Substitutions in a minibinder against a Bacillota DUF386 protein

The starting design was a 90-residue minibinder, modelled with its strands and loops lying against a DUF386 domain-containing protein from a Bacillota bacterium.

Target sequence: MKETDVIIDHISRWREALGFISDEGQFYDYLCKALQCFPDEGAVPLGNKGAKALVSAYTPGKKETLWEAHRKYYDLQFLVSGQERIGWAPLKGLTEEIPYDEEKDIAFYRGTGDFFLFRKEYFILLSPDEGHQPGLFTPGQTPVKKIVIKIPVAHIR

Starting binder: MKNFIIKAKNLEEAKEKFKEEVEKIVGEDEELFEEFLEEIDELFEEIEKEPEKYLTGEEEAYVSVKGVVFALFIVEKNGELIINGFEMGQ

In silico complex, binder last:
Amino acid sequence: MKETDVIIDHISRWREALGFISDEGQFYDYLCKALQCFPDEGAVPLGNKGAKALVSAYTPGKKETLWEAHRKYYDLQFLVSGQERIGWAPLKGLTEEIPYDEEKDIAFYRGTGDFFLFRKEYFILLSPDEGHQPGLFTPGQTPVKKIVIKIPVAHIR
Amino acid sequence: MKNFIIKAKNLEEAKEKFKEEVEKIVGEDEELFEEFLEEIDELFEEIEKEPEKYLTGEEEAYVSVKGVVFALFIVEKNGELIINGFEMGQ
């Protein structure tokens, strides 16, 4: 049911795609400000319920390999500029390869899935039941400015 | 989340350069880095046992300590080894 469709869309369709998220307006406002002025790289808290933004810039150069997934947070990934490929797969179709690490909130999996061109001004929402492979190489190797908002699972409920 | 490219004349040089790239990323945590040194030694021993598997540029290899993971692909071209390595995870 909730694993049948990936949530990926342009920021202009934010309400339609993400309006179910409690206090989503603060994330929207943050991303709109970032489109005007990209913030310094690093991690900053957002709001007072445990969400945080991870800000990075890089040139995508990874090859397809293992899938990653998190248990404590949803990933809301957003590209301010540039493009990369990103992989998506339902976690239940994947096989655990590297066990979950509590402190890093991450586990790694083998398997197959779908790959998308992830472009500027788009977001993708990744639940704990979905594996992903971000930062994958694209022809041209354009730099990416990316923000990942980590949203605690309790925040979504 | 950046990749690094290594060029080396042989597997011993490739291993040492890979350790240097990992050190740039995790070297401030001495205990973690020491654990990675051991894992990298073991990985390269495995690569030496099966070069026809690993030196194709298409066989993934990885080392992992406490949720930190580095992947690599190795290809042999024109008598030289080329590694594309990267840290995984966000």
């Amino acid at each position: 049911m909730k694993e049948t469709d990936v949530i990926i869309d342009h920021i202009s369709r934010w309400r339609e795609a993400l309006g179910f998220i409690s206090d989503e307006g603060q994330f929207y406002d943050y991303l709109c400000k970032a489109l005007q002025c990209f913030p310094d790289e690093g991690a900053v808290p957002l709001g007072n319920k445990g969400a945080k933004a991870l800000v990075s810039a890089y040139t995508p150069g990874k090859k397809e390999t293992l899938w990653e997934a998190h248990r404590k947070y949803y990933d809301l990934q957003f590209l301010v500029s540039g493009q990369e490929r990103i992989g998506w797969a339902p976690l239940k179709g994947l096989t655990e390869e590297i066990p979950y690490d509590e402190e890093k909130d991450i586990a790694f999996y083998r398997g197959t899935g779908d790959f998308f061109l992830f472009r500027k001004e788009y977001f993708i929402l990744l639940s704990p039941d979905e594996g992903h492979q971000p930062g994958l190489f694209t022809p041209g190797q354009t730099p990416v400015k990316k923000i990942v908002i980590k949203i605690p699972v309790a925040h979504i409920r | 989340m950046k990749n690094f490219i290594i060029k080396a004349k042989n597997l011993e040089e490739a291993k040492e350069k890979f350790k240097e790239e990992v050190e740039k990323i995790v070297g401030e945590d001495e205990e973690l880095f020491e654990e990675f040194l051991e894992e990298i030694d073991e990985l390269f021993e495995e690569i030496e046992k099966e070069p026809e598997k690993y030196l194709t540029g298409e066989e993934e290899a990885y080392v992992s300590v406490k949720g930190v993971v580095f992947a690599l692909f190795i290809v042999e071209k024109n008598g030289e080894l080329i590694i594309n390595g990267f840290e995984m995870g966000q």

Binder Y62, S64, V69, F73, F86 and M88 covered a patch formed by target K62, K63, T65, L66, I98 and F108. Binder E60 paired with target R110, while the backbone of the binder's C-terminus hydrogen-bonded to target E68 and K150. All structures and effects described here came from computation, not from experiment.

The first design, F36->L/N84->D, was predicted to strengthen binding. Binder position 36, in a helix, had no steady target contact with either residue. On the fourth strand, N84 had only grazed target G61 and K63, whereas D84 formed a salt bridge with K63. That charge pair was a plausible cause, although neither substitution was tested alone. This design became the current lead.

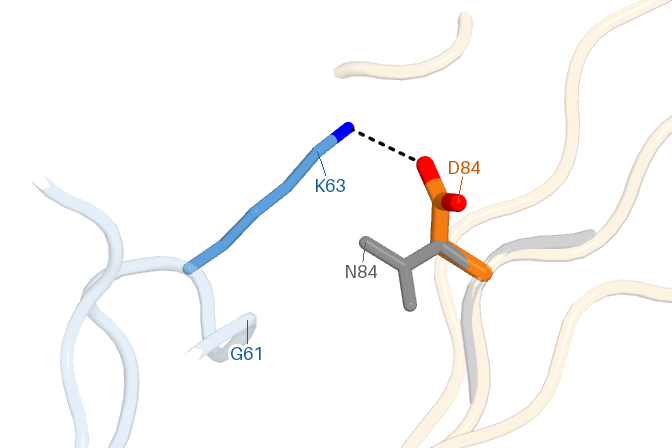
N84->D near target G61 and K63, with the old side chain in gray, the new one in orange and target residues in blue. Throughout, dashed lines are the polar contacts of just the one model drawn; some don't hold up in repeat predictions, and the text doesn't count them.

K66->R left predicted affinity essentially unchanged. Both basic side chains merely brushed target D101 and K104 from a binder loop, and arginine found no salt bridge. The current lead stayed.

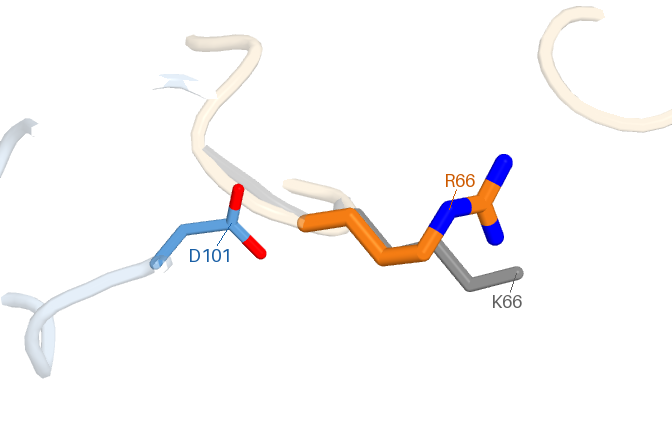
K66->R near target D101.

A71->L/M88->L was computed to be favorable. On the third strand, L71 reached target T65, which the short alanine had not. L88 kept methionine's contacts with target L66 and F108 and traded T65 for K62. Binder N3 gained a hydrogen bond to the backbone of target T59, and binder F86 shifted from target T65 to G61. The D84 salt bridge disappeared, so better nonpolar filling may have outweighed its loss. Both leucines joined the current lead.

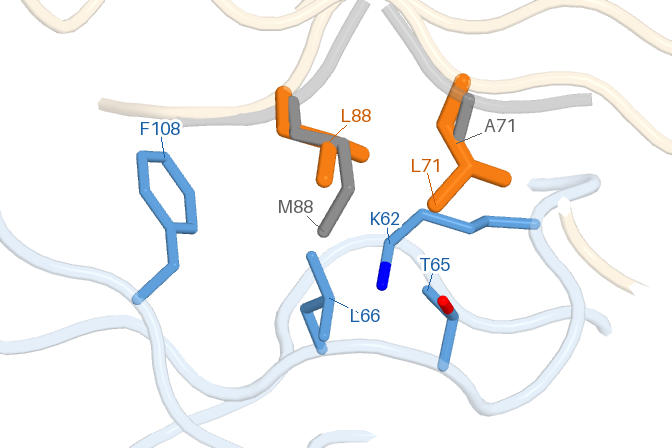
A71->L/M88->L with target K62, T65, L66 and F108.

With M1->Q/K66->Y, predicted binding stayed about level. The polar glutamine gave up methionine's packing against target K62, P134 and G135, while Y66 remained as peripheral as lysine. Other binder residues both gained and lost packing, perhaps evening things out. Neither substitution was kept.

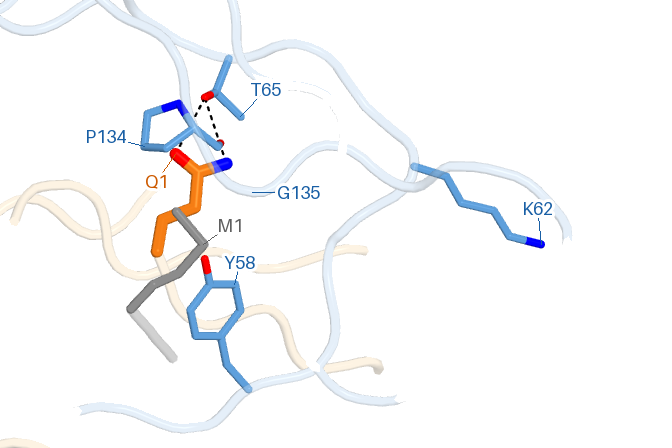
M1->Q with target Y58, K62, T65, P134 and G135.

Q90->E was computed to be neutral. The binder's terminal residue retained its backbone hydrogen bonds to target E68, H70 and K150, and added a salt bridge to K146, a hydrogen bond to Q77 and packing on P134 and V148. The cost of stripping water from a carboxylate may have cancelled these gains. Glutamine stayed.

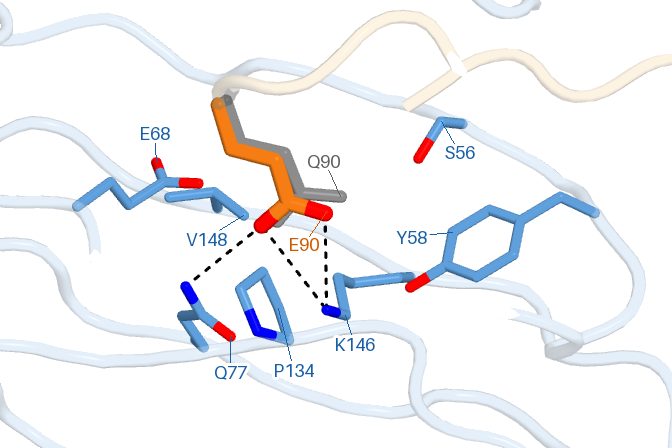
Q90->E with target S56, Y58, E68, Q77, P134, K146 and V148.

L88->W was predicted to destabilize the complex severely. Tryptophan still touched target L66 and F108 and even hydrogen-bonded to E68. However, binder Q90 lost its backbone bond to that glutamate, and binder N3 lost its bond to target T59. The large ring probably disturbed the fit at both binder termini, and it was dropped.

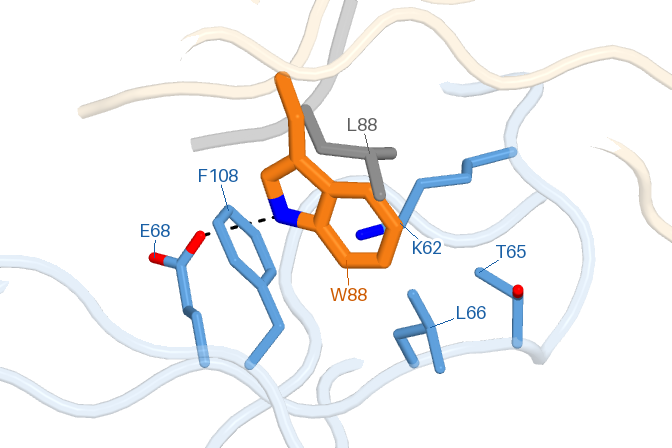
L88->W with target K62, T65, L66, E68 and F108.

Predicted affinity decreased sharply with G67->L, and the binder could no longer be placed reliably. The loop glycine had lightly touched target D101, K104, I106 and F108. A leucine may have lacked room, or the turn may have needed backbone angles that suit glycine. The current lead kept G67.

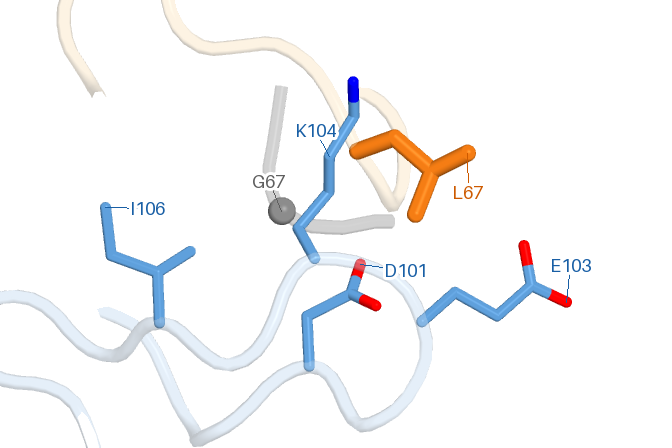
G67->L near target D101, E103, K104 and I106.

N3->E/Q90->K was computed to be strongly unfavorable and was discarded. The model gave no trustworthy binding position, so the new contacts were unknown. Before, binder N3 had bonded to target T59, and Q90 to target E68, H70 and K150. A lysine near target K146 and K150 could have been repelled, but its effect could not be separated from that of E3.

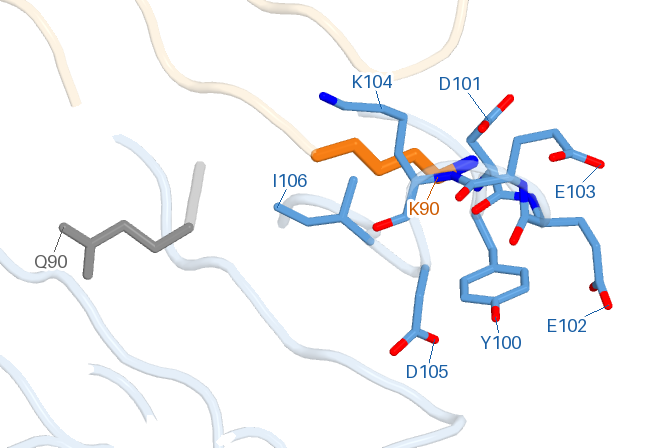
Q90->K, laid onto the earlier design's pose, with target Y100, D101, E102, E103, K104, D105 and I106.

F86->E/L88->E was predicted to weaken binding greatly. E88 formed a salt bridge with target K62 but lost L66, and E86 lost target G61. Binder Y62 also came off target L66, and the bond from binder N3 to target T59 vanished. Despite the nearby lysines, this patch apparently needed nonpolar cover more than charge pairing. The hydrophobic residues stayed.

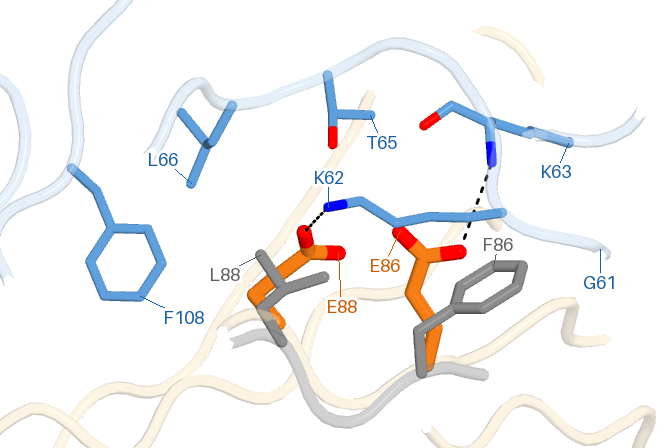
F86->E/L88->E with target G61, K62, K63, T65, L66 and F108.

For E60->D, predicted affinity increased. In this binder loop, aspartate did just what glutamate had done, packing against and hydrogen-bonding to target T65 and forming a salt bridge with R110. The contacts therefore did not explain the gain, though a shorter side chain might sacrifice less freedom on binding. D60 entered the current lead.

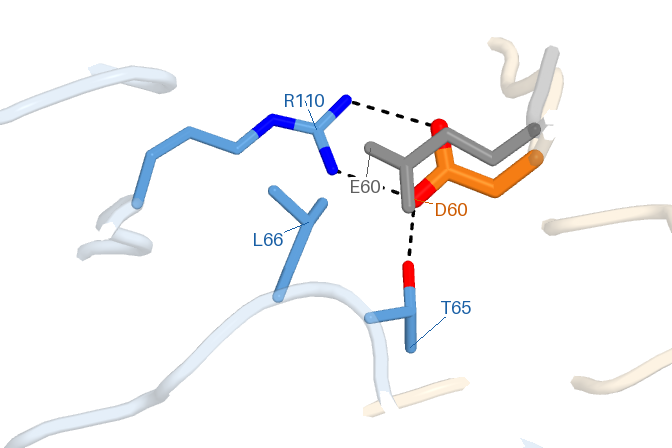
E60->D with target T65, L66 and R110.

F73->A/G89->A was predicted to destabilize the complex substantially. Removing the ring at binder position 73 ended its packing on target K63, and A89 lacked glycine's backbone bond to target E68. Binder Q90 lost its bonds to target E68 and H70, and binder D60 its salt bridge to target R110. Either lost packing or a distorted tail could have been responsible, and neither alanine was kept.

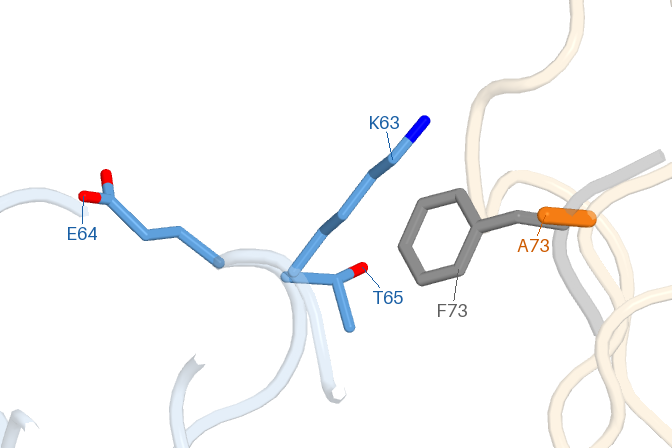
F73->A with target K63, E64 and T65.

M1->R/L71->M made little difference to predicted binding. R1 kept target P134 and exchanged K62 and G135 for Y58. M71 lay against target T65 and L66, as leucine did in the current lead, suggesting that either medium-sized hydrophobe could fill this space. The current lead was retained.

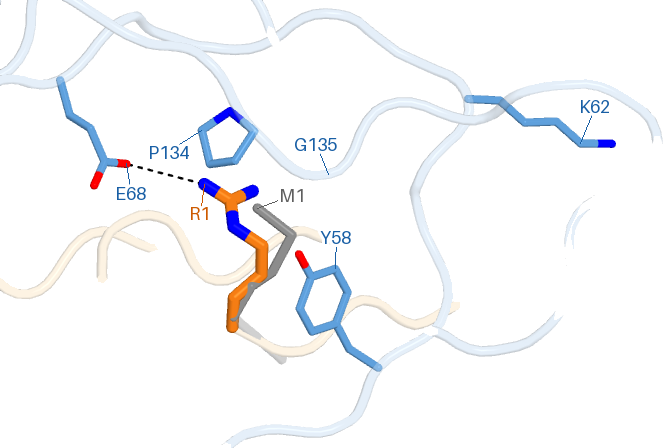
M1->R with target Y58, K62, E68, P134 and G135.

V68->L/F73->M was computed to be unfavorable. These third-strand binder residues kept their respective partners, target K104 and K63, although binder M1 slipped off target P134. The contacts offered little explanation. Valine's preference for strands or phenylalanine's flat face may have mattered, and both were retained.

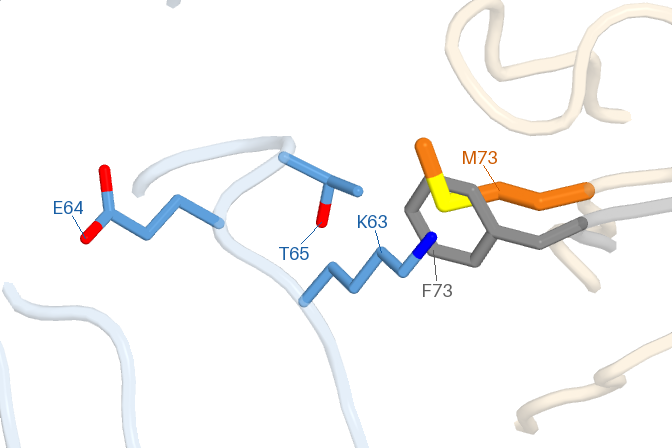
F73->M with target K63, E64 and T65.

Predicted affinity held roughly steady with N3->K/E58->R. K3 hydrogen-bonded to the backbone of target P60 instead of T59. R58 lost the salt bridge that binder E58 made with target K63 in the current lead, while binder F73 gained packing on target T65. That salt bridge thus seemed dispensable, but the design was not adopted.

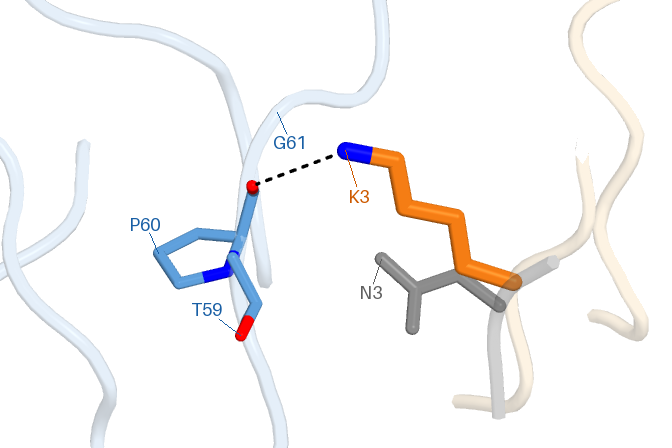
N3->K with target T59, P60 and G61.

G57->D/F86->Y had no clear effect on predicted binding. D57 kept the backbone bond to target K63 and added a salt bridge to it. Y86 stayed on target G61, moved its packing from K62 to K63 and T65, and hydrogen-bonded to the backbone of K62 and K63. These polar bonds may simply have replaced bonds to water. The current lead stood.

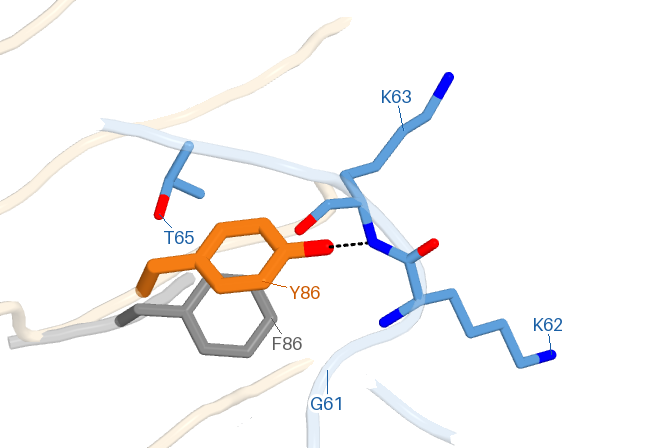
F86->Y with target G61, K62, K63 and T65.

Y62->E/K66->R was predicted to weaken binding markedly and was set aside. On the second strand, binder Y62 had packed against target L66, E97 and I98 and hydrogen-bonded to E97. Glutamate gave this up and put a negative charge beside E97, which a new salt bridge to target R110 did not offset. Binder S64 also lost target I98. Since K66->R alone had been neutral in an earlier background, losing the tyrosine was the likely cause.

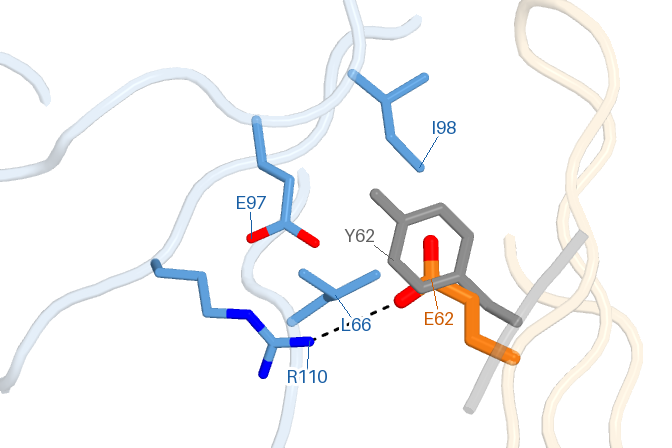
Y62->E with target L66, E97, I98 and R110.

With N3->A/Q90->Y, predicted affinity decreased. A3 lost the bond to target T59. Y90 hydrogen-bonded to target Y58 and packed on P134, K146 and V148, but its backbone no longer bonded to E68, H70 or K150. The new packing apparently could not make up for the losses at the two termini, and neither substitution was kept.

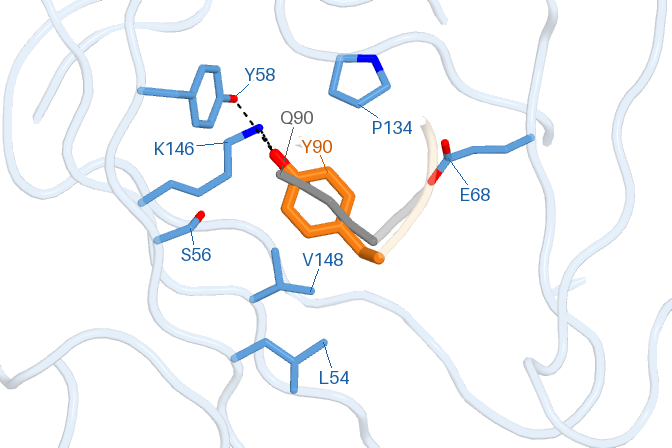
Q90->Y with target L54, S56, Y58, E68, P134, K146 and V148.

The best design overall carried F36->L/E60->D/A71->L/N84->D/M88->L. It had a confidently modelled interface and was predicted to bind far more strongly than the start.

Final binder: MKNFIIKAKNLEEAKEKFKEEVEKIVGEDEELFEELLEEIDELFEEIEKEPEKYLTGEEDAYVSVKGVVFLLFIVEKNGELIIDGFELGQ

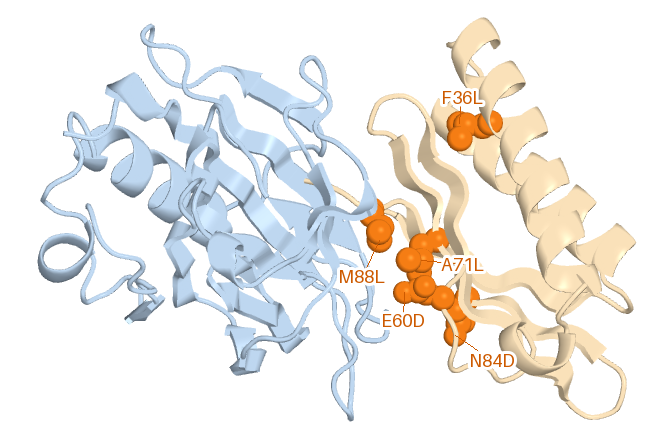
The final complex, with the target in pale blue, the binder in pale orange and the substituted side chains as orange spheres.

For this target, the predictions favored a well-fitted nonpolar face over target K62, K63, T65, L66, I98 and F108. On the binder, that meant tyrosine at 62, whose hydroxyl could meet target E97, leucine or methionine at 71, leucine at 88, phenylalanine at 73 and an aromatic ring at 86. The unvaried S64 and V69 completed this face. They also favored aspartate at binder position 60 facing target R110, glycine at 67, and a G89 tail ending in glutamine or glutamate, its backbone bonded to target E68, H70 and K150.

Binder positions 1, 57, 58 and 66 looked tolerant, and extra salt bridges did not reliably help. The predictions argued against acids in the nonpolar patch or beside target E97, oversized side chains at binder positions 67 and 88, and substitutions that dislodged the C-terminal backbone.